Refining a nanobody against a Bacillaceae tetratricopeptide repeat protein

The target, a tetratricopeptide repeat protein from Bacillaceae: MNIRDLPFNMSYRFNEQLREVPINPHQMKQGIIYLKKRALEEEDECAAAKTYGHIGVYERILGELTSSERHLLLAIYLYDRHADTIGEFLNTIRLGHTYHWQEQWDKANETFQLLIEQLKADEDLHIYEDFVYQYYGKCLLDQRVVSRAHHYFQRALEIRLKKGDKELIESTNSCIRLCLNKLKHS

The starting nanobody: QVQLVESGGRLVQTGGSLRLSCAASGDIFSRRTFGWFRQAPGKEREFVAAIMWRGSLAYYADSVAGRFTISRDNAKNTVALQMNSLKPEDTAIYYCAAWVRESKTNVSEYWGQGTQVTVSS

Predicted complex (target, then binder):
Amino acid sequence: MNIRDLPFNMSYRFNEQLREVPINPHQMKQGIIYLKKRALEEEDECAAAKTYGHIGVYERILGELTSSERHLLLAIYLYDRHADTIGEFLNTIRLGHTYHWQEQWDKANETFQLLIEQLKADEDLHIYEDFVYQYYGKCLLDQRVVSRAHHYFQRALEIRLKKGDKELIESTNSCIRLCLNKLKHS
Amino acid sequence: QVQLVESGGRLVQTGGSLRLSCAASGDIFSRRTFGWFRQAPGKEREFVAAIMWRGSLAYYADSVAGRFTISRDNAKNTVALQMNSLKPEDTAIYYCAAWVRESKTNVSEYWGQGTQVTVSS
């Protein structure tokens, strides 16, 4: 299902901490309710898992972190049952990001470390390598591990420059600028 | 070949606790996802909990979240389900299941024989 086809405004902006903030929280909540109905009606478990992954992302953005975690775990479980390694990997990145927002630092760090090890073993996962580095960088930055965060943002930027996606490049540049501002205060 | 044997099911009072165990024989690996399902008479089998092979990630059905805990002991080749605050609607035959990856695209599914849990009012 294409998110652009939802009859609700699911858009967001980034605040000064580079966290998503919904432009219209009430419409985003309506969109989540709609997605949950579609997932319950879906007979294909991998299609349902994709929808639960989207639900988990939007619930994190709305600050519904417990529900986000549960839906991301459901997505991971369904993808795992079907040996869909790419779907499992993507939603594990999202789960690490939710642990980060929950301030479950040990779980978040462990999750991103396991994802990095998995990248070494499986080239098919490199499609999401820059997302692993970007989100781990954000997690480290909120833990005040600024030099390591900067390192991971630089690695994400290298990949994103090769991909040529202007929005992703700018997103990573914003993270690097925030790191440099914090390092200048040393 | 993986064989699964559940144990620990019995009669308990509402509000009580019970621990189920699933012994896995054959090759036991960190790369296996285990789950618990249950089936009440005249109803479809329903998902209860799963513990995934990667890390200690666990997922729970809404009806048991906060009351049940799934865990694994790789040294003993067992999976456990700790059930607290039991309700009459938890009455069912509880089945252990395992999903074993055979390849990048194939998963084999294994089931135990079941163990009866009865929760009286």

The site is mostly helical. The binder's CDR2 loop lies over the target's Leu73, Leu74, Ile76, Tyr77 and Leu95, while CDR3 reaches its charged Asp80, Arg81, Glu88 and Asp124. Numbering is sequential along each chain and follows no antibody scheme.

Every structure and every effect on binding here comes from computation rather than experiment. Each trial modifies the best design so far, called the template, and is compared with it.

Problem 1. What follows from changing the binder's Thr105 to Asn in CDR3?

Solution. Predicted binding is about the same, so the template stays. Either small polar residue only grazes target Ala83. Binder Trp53 gains a hydrogen bond to target Glu88, without evident benefit.

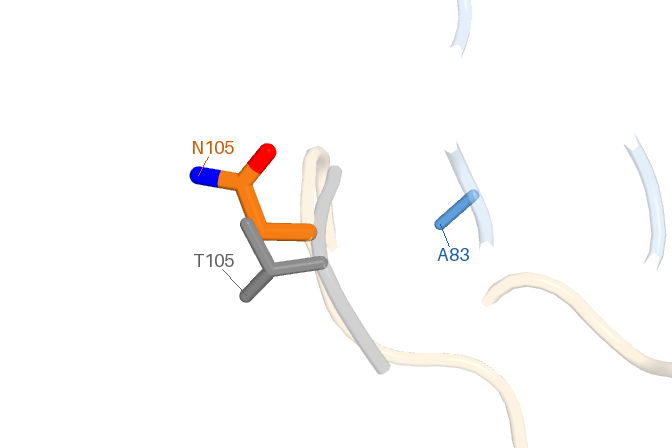
Thr105 to Asn near target Ala83, with the old side chain gray, the new one orange and the target's residues blue. Here and below, any dashes link polar atoms that lie close in one sampled model; some don't hold up in repeat predictions, and the text doesn't count them.

Problem 2. How does the binder fare with Ala50 to Ile and Leu57 to Met, both in CDR2?

Solution. It is predicted to bind worse. Position 50 still meets target Tyr77, and 57 still meets target Leu73 and Leu95, but the binder's framework Phe47 loses Tyr77. The branched isoleucine may crowd that spot, though neither substitution is tested alone.

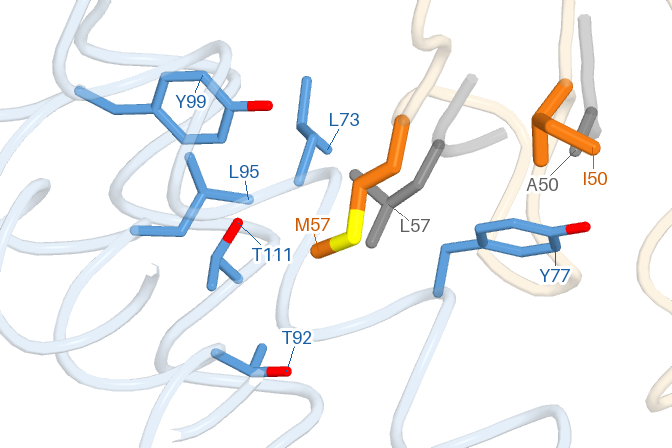
Ala50 to Ile and Leu57 to Met, with target Leu73, Tyr77 and Leu95.

Problem 3. What about Tyr59 to Trp in CDR2, with Val107 to Leu in CDR3?

Solution. The modelled interaction gets much weaker. In the template, Tyr59 rests against target Leu73 and Leu74, and Val107 against target Ala83. Both replacements are larger, but the variant cannot be placed reliably on the target, so a poor fit is only a guess.

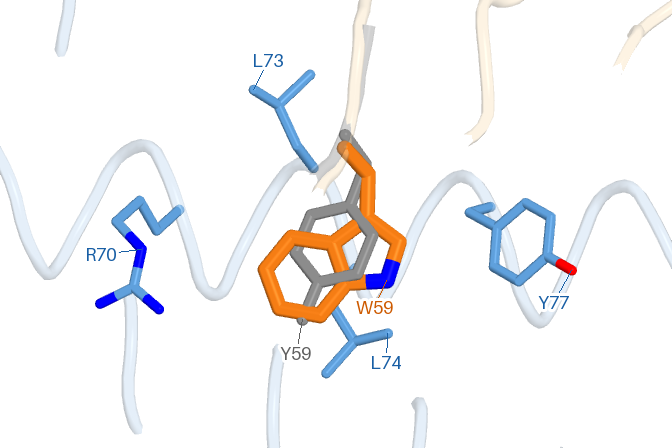
Tyr59 to Trp, with target Arg70, Leu73, Leu74 and Tyr77.

Problem 4. What do Ala58 to Gly in CDR2 and Thr105 to Tyr do together?

Solution. Predicted binding is far weaker. The original residues merely brush target Leu73 and Ala83, respectively, and no dependable arrangement emerges for the variant. The contacts leave this result unexplained.

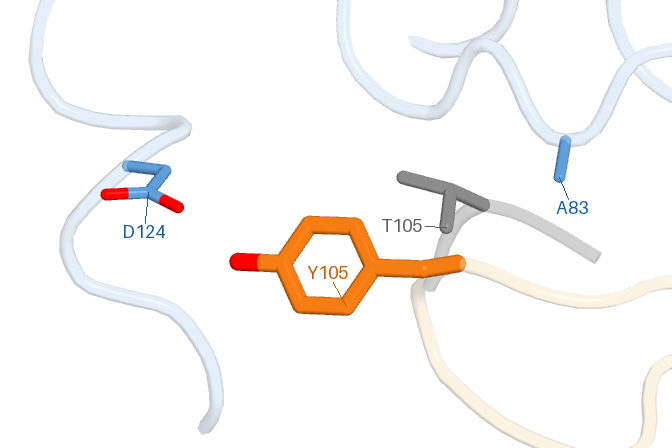
Thr105 to Tyr, with target Ala83 and Asp124.

Problem 5. Suppose the substitutions are Ala50 to Tyr and Tyr59 to Met. What happens?

Solution. This design is predicted to bind much worse. Tyr50 keeps target Tyr77 and adds a hydrogen bond to target Asp80, while Met59 keeps both target leucines and adds Tyr77. Binder Met52, however, loses Tyr77. Bulk at 50 or the missing ring at 59 may outweigh the new contacts.

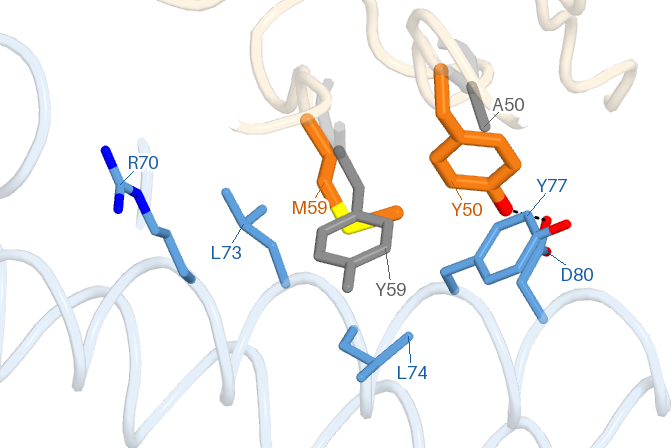
Ala50 to Tyr and Tyr59 to Met, with target Leu73, Leu74, Tyr77 and Asp80.

Problem 6. What is the effect of Arg101 to Tyr in CDR3?

Solution. The modelled interaction is essentially unchanged, and the template keeps its arginine. That residue forms salt bridges with target Asp80 and Glu88, hydrogen-bonds to Thr85 and leans on Ala83; tyrosine retains only Ala83. Perhaps the polar contacts do little more than repay the cost of shedding water.

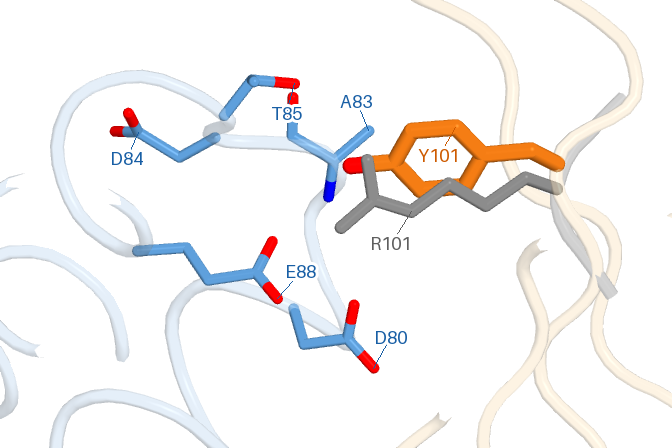
Arg101 to Tyr, with target Asp80, Ala83, Thr85 and Glu88.

Problem 7. How does CDR2 take Leu57 to Ile with Tyr59 to Ser?

Solution. Predicted binding becomes much weaker. Ile57 loses target Leu95 and hardly reaches Leu73. Ser59 still touches target Leu73, but trades packing against Leu74 for a hydrogen bond to its backbone. Together they probably cover less of the nonpolar surface.

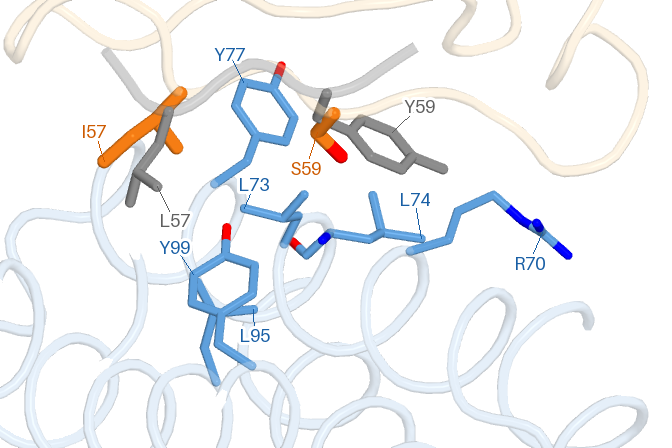
Leu57 to Ile and Tyr59 to Ser, with target Leu73, Leu74 and Leu95.

Problem 8. At the same positions, what comes of Leu57 to Gly and Tyr59 to Asn?

Solution. The nanobody is predicted to bind far worse. No trustworthy model of the complex results, so the new contacts are unknown. Glycine has no side chain and asparagine is short and polar, which plausibly leaves the target's leucines uncovered.

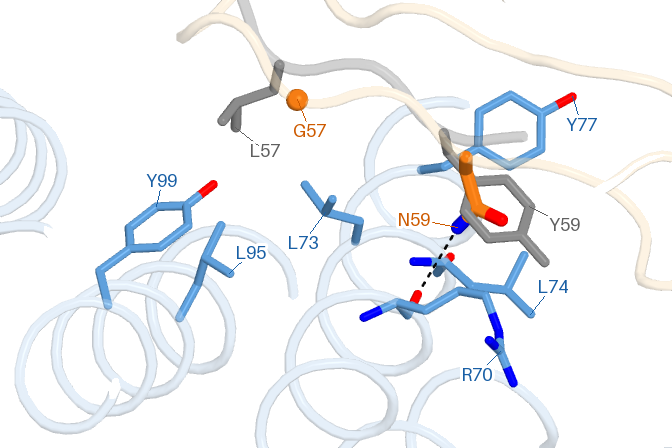
Leu57 to Gly and Tyr59 to Asn, with target Leu73, Leu74 and Leu95.

Problem 9. And Tyr59 to Asn alone?

Solution. Again the modelled interaction gets much weaker, and the binder's placement is uncertain. This substitution is thus enough for a large loss even with Leu57 present, suggesting that the tyrosine ring matters against target Leu73 and Leu74.

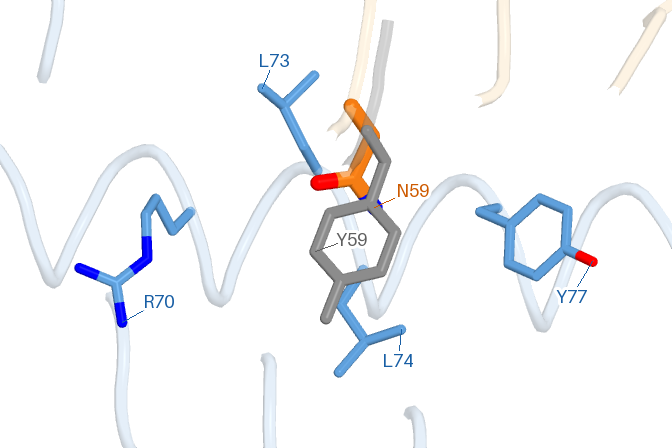
Tyr59 to Asn, with target Arg70, Leu73, Leu74 and Tyr77.

Problem 10. What does Leu57 to Phe do on its own?

Solution. Predicted binding is stronger, and this design becomes the template. Phe57 keeps target Leu73 and Leu95 and extends to Thr92, Thr111 and Leu114, while binder Trp99 picks up target Tyr77. The broad ring appears to fill a largely nonpolar patch that leucine only partly occupies.

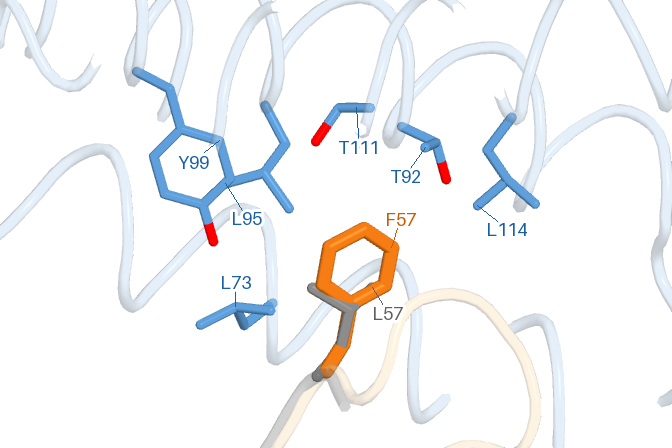
Leu57 to Phe, with target Leu73, Thr92, Leu95, Thr111 and Leu114.

Problem 11. What happens with Arg54 to Ile in CDR2, plus Thr105 to Asn?

Solution. The modelled interaction gets stronger, and both substitutions enter the template. Arg54 pairs with target Glu88 and lies against Gln118; Ile54 instead makes a hydrophobic contact with target Leu114. Binder Trp53 now touches and hydrogen-bonds to Glu88, and binder Met52 reaches target Leu73. Since Asn105 alone is neutral in the starting design, Ile54 is the likelier contributor.

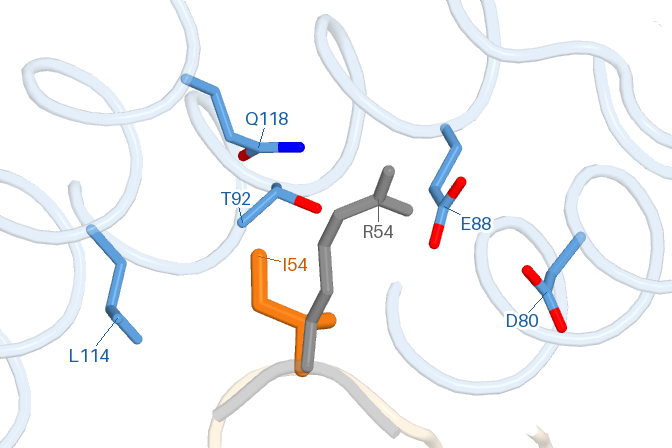
Arg54 to Ile, with target Glu88, Leu114 and Gln118.

Problem 12. How does this template respond to Ala58 to Pro and Tyr59 to Asn?

Solution. Predicted binding is much weaker. Proline, like alanine, only skims target Leu73. Asn59 stays against target Leu73 and Leu74 but lacks the tyrosine's packing and hydrogen bond with Arg70. The backbone of binder Tyr60 also releases Arg70, and binder Arg101 leaves target Ala83. This echoes trial 9, although proline may contribute.

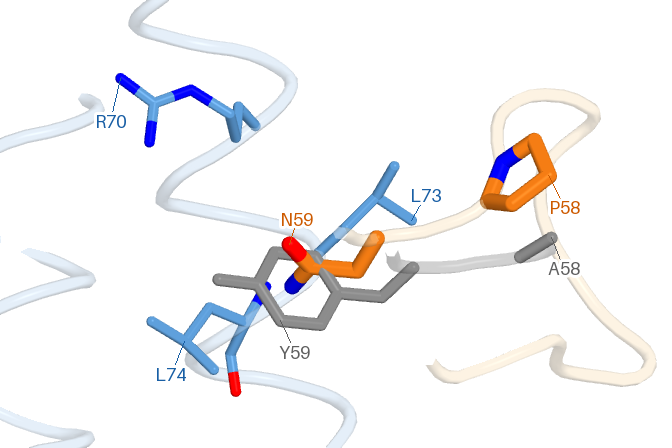
Ala58 to Pro and Tyr59 to Asn, with target Arg70, Leu73 and Leu74.

Problem 13. What results from Ile54 to Val with Phe57 to Arg?

Solution. The variant is predicted to bind far worse. Val54 keeps target Leu114. Arg57 holds target Leu73 and Leu95 but gives up Thr92, Tyr99 and Thr111, and binder Trp53 no longer presses against target Glu88. A charge in this largely nonpolar patch is a plausible cause, though the trial does not isolate it.

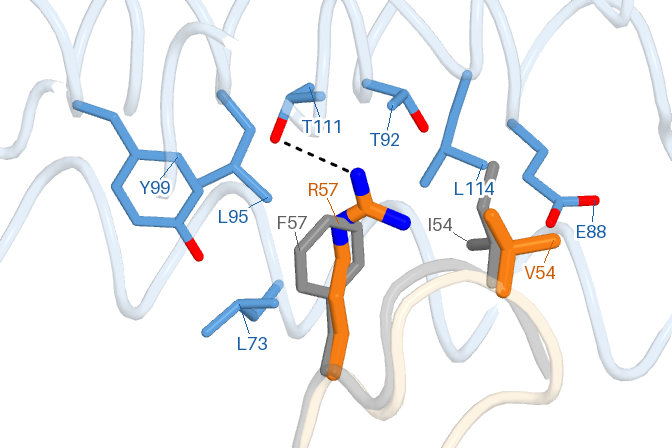
Ile54 to Val and Phe57 to Arg, with target Leu73, Leu95, Tyr99 and Leu114.

Problem 14. In CDR1, what do Phe29 to Thr and Thr33 to Ser bring?

Solution. The design is predicted to bind better, so the template takes both. Position 29 has no lasting target contact before or after. Ser33, a methyl group smaller, keeps the hydrogen bond to target Asp80 but leaves Tyr77. Binder Glu109 gains a salt bridge with target Arg81 and binder Ile54 reaches target Glu88, while binder Met52 loses target Leu73. The loops may settle differently, but neither substitution can be credited alone.

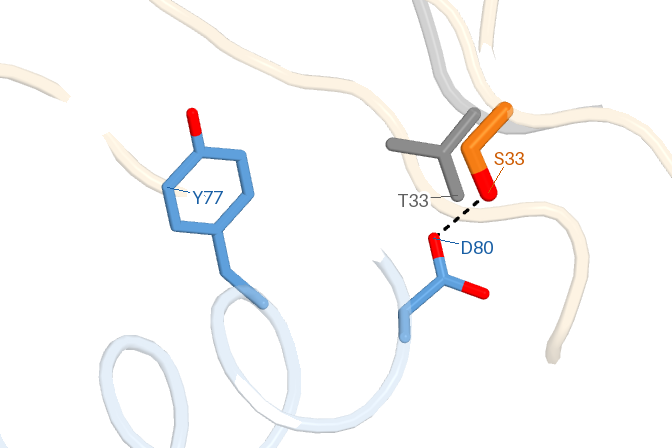
Thr33 to Ser, with target Tyr77 and Asp80.

Problem 15. What about Trp53 to Gly in CDR2, with Arg101 to Pro?

Solution. Predicted binding hardly moves, and the template stands. Gly53 loses the tryptophan's contacts with target Asp80, Glu88 and Gln118, while Pro101 loses the arginine's polar links and only brushes target Ala83. Other residues may compensate: binder Trp99 now meets and hydrogen-bonds to Asp80, and binder Phe57 reaches target Leu114.

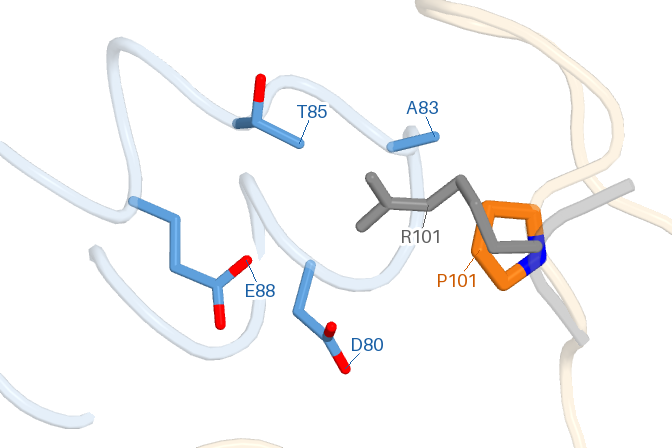
Arg101 to Pro, with target Asp80, Ala83, Thr85 and Glu88.

Problem 16. How do Ala50 to Asp and Gly55 to Arg play out in CDR2?

Solution. The modelled interaction gets far weaker. Asp50 still touches target Tyr77 but brings a negative charge close to target Asp80, which probably repels it. Position 55 only grazes target Leu114 either way, though arginine there could disturb the loop. Binder Phe57 loses target Thr111, and binder Glu109 its bridge to target Arg81.

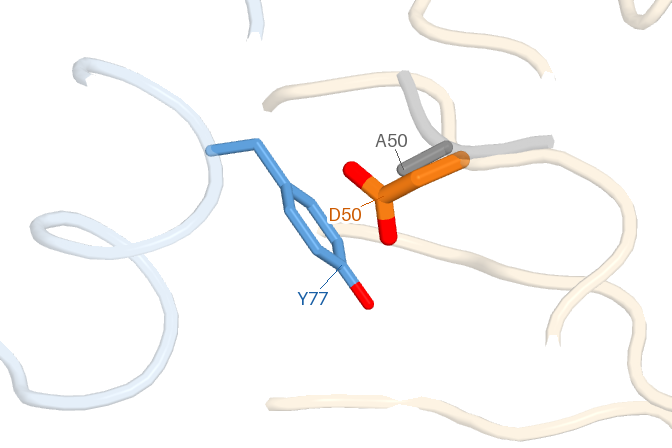
Ala50 to Asp, with target Tyr77.

Problem 17. What follows from Met52 to Tyr in CDR2 and Val107 to Ser in CDR3?

Solution. Predicted binding is weaker. Tyr52 keeps target Ile76 but exchanges Tyr77 for Asp80 and Glu88, hydrogen-bonding to the latter. Binder Trp53 loses its bond to Asp80, and both it and Ile54 lose packing against Glu88, perhaps displaced by the ring. Ser107 scarcely reaches target Ala83, where valine rests, so either substitution could be responsible.

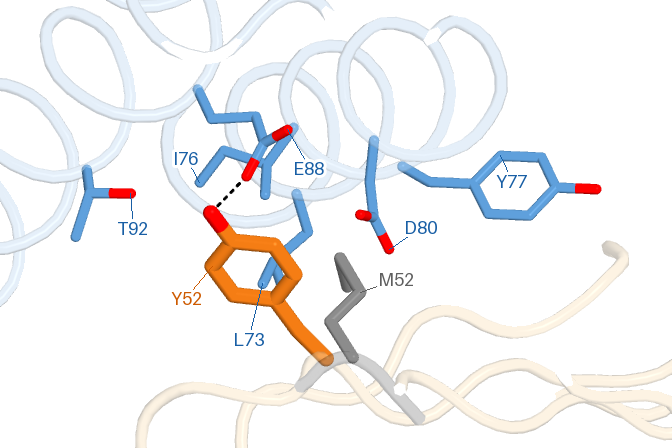
Met52 to Tyr, with target Ile76, Tyr77, Asp80 and Glu88.

Problem 18. Within CDR3, what do Arg101 to Pro and Asn106 to Glu do?

Solution. The modelled interaction stays about level, and neither substitution is kept. Pro101 gives up the links to target Asp80, Thr85 and Glu88, while position 106 remains at the fringe near target Ala83. Binder Lys104 loses its salt bridge to target Asp124. New hydrogen bonds may offset this, from binder Trp99 to Asp80 and between the backbones of binder Asn105 and target Ala83.

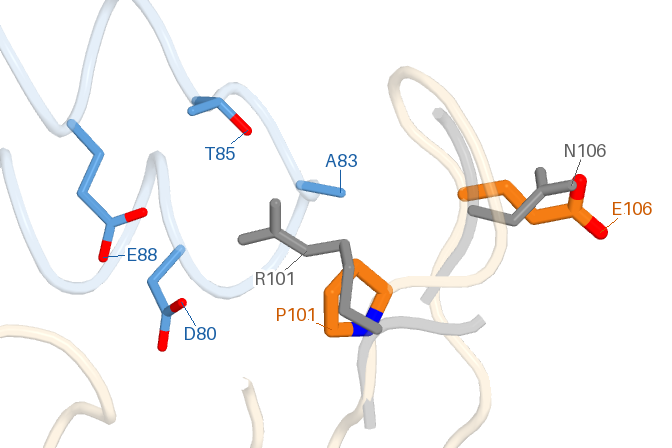
Arg101 to Pro and Asn106 to Glu, with target Asp80, Ala83, Thr85 and Glu88.

The best design is the template from trial 14, which is predicted to bind far better than the starting nanobody. It carries Phe29 to Thr, Thr33 to Ser, Arg54 to Ile, Leu57 to Phe and Thr105 to Asn, and its interface is modelled with confidence.

Its sequence: QVQLVESGGRLVQTGGSLRLSCAASGDITSRRSFGWFRQAPGKEREFVAAIMWIGSFAYYADSVAGRFTISRDNAKNTVALQMNSLKPEDTAIYYCAAWVRESKNNVSEYWGQGTQVTVSS

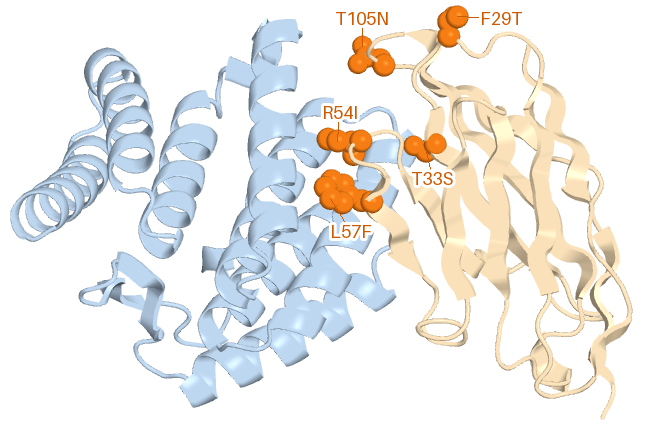
The whole final complex, with the target pale blue, the binder pale orange and side chains that differ from the start as orange spheres.

What, then, does this target want? The predictions favor a CDR2 fitted to its nonpolar surface: phenylalanine at 57 against target Leu73, Thr92, Leu95, Tyr99 and Thr111; tyrosine at 59 across target Arg70, Leu73, Leu74 and Tyr77; and probably a hydrophobic residue such as isoleucine at 54, by target Leu114. They also favor keeping the binder's small Ala50 and flexible Met52, which join its Phe47 around target Tyr77.

Around that core, the favored design offers a small hydroxyl side chain at 33 to target Asp80, and acidic residues at 62 and 109 to target Arg70 and Arg81. Binder position 101 is tolerant despite its salt bridges. The predictions argue against replacing Tyr59, most directly with asparagine. On the less certain evidence of paired substitutions, they also discourage bulk or negative charge at 50, tyrosine at 52, and a tiny, beta-branched or positively charged residue at 57.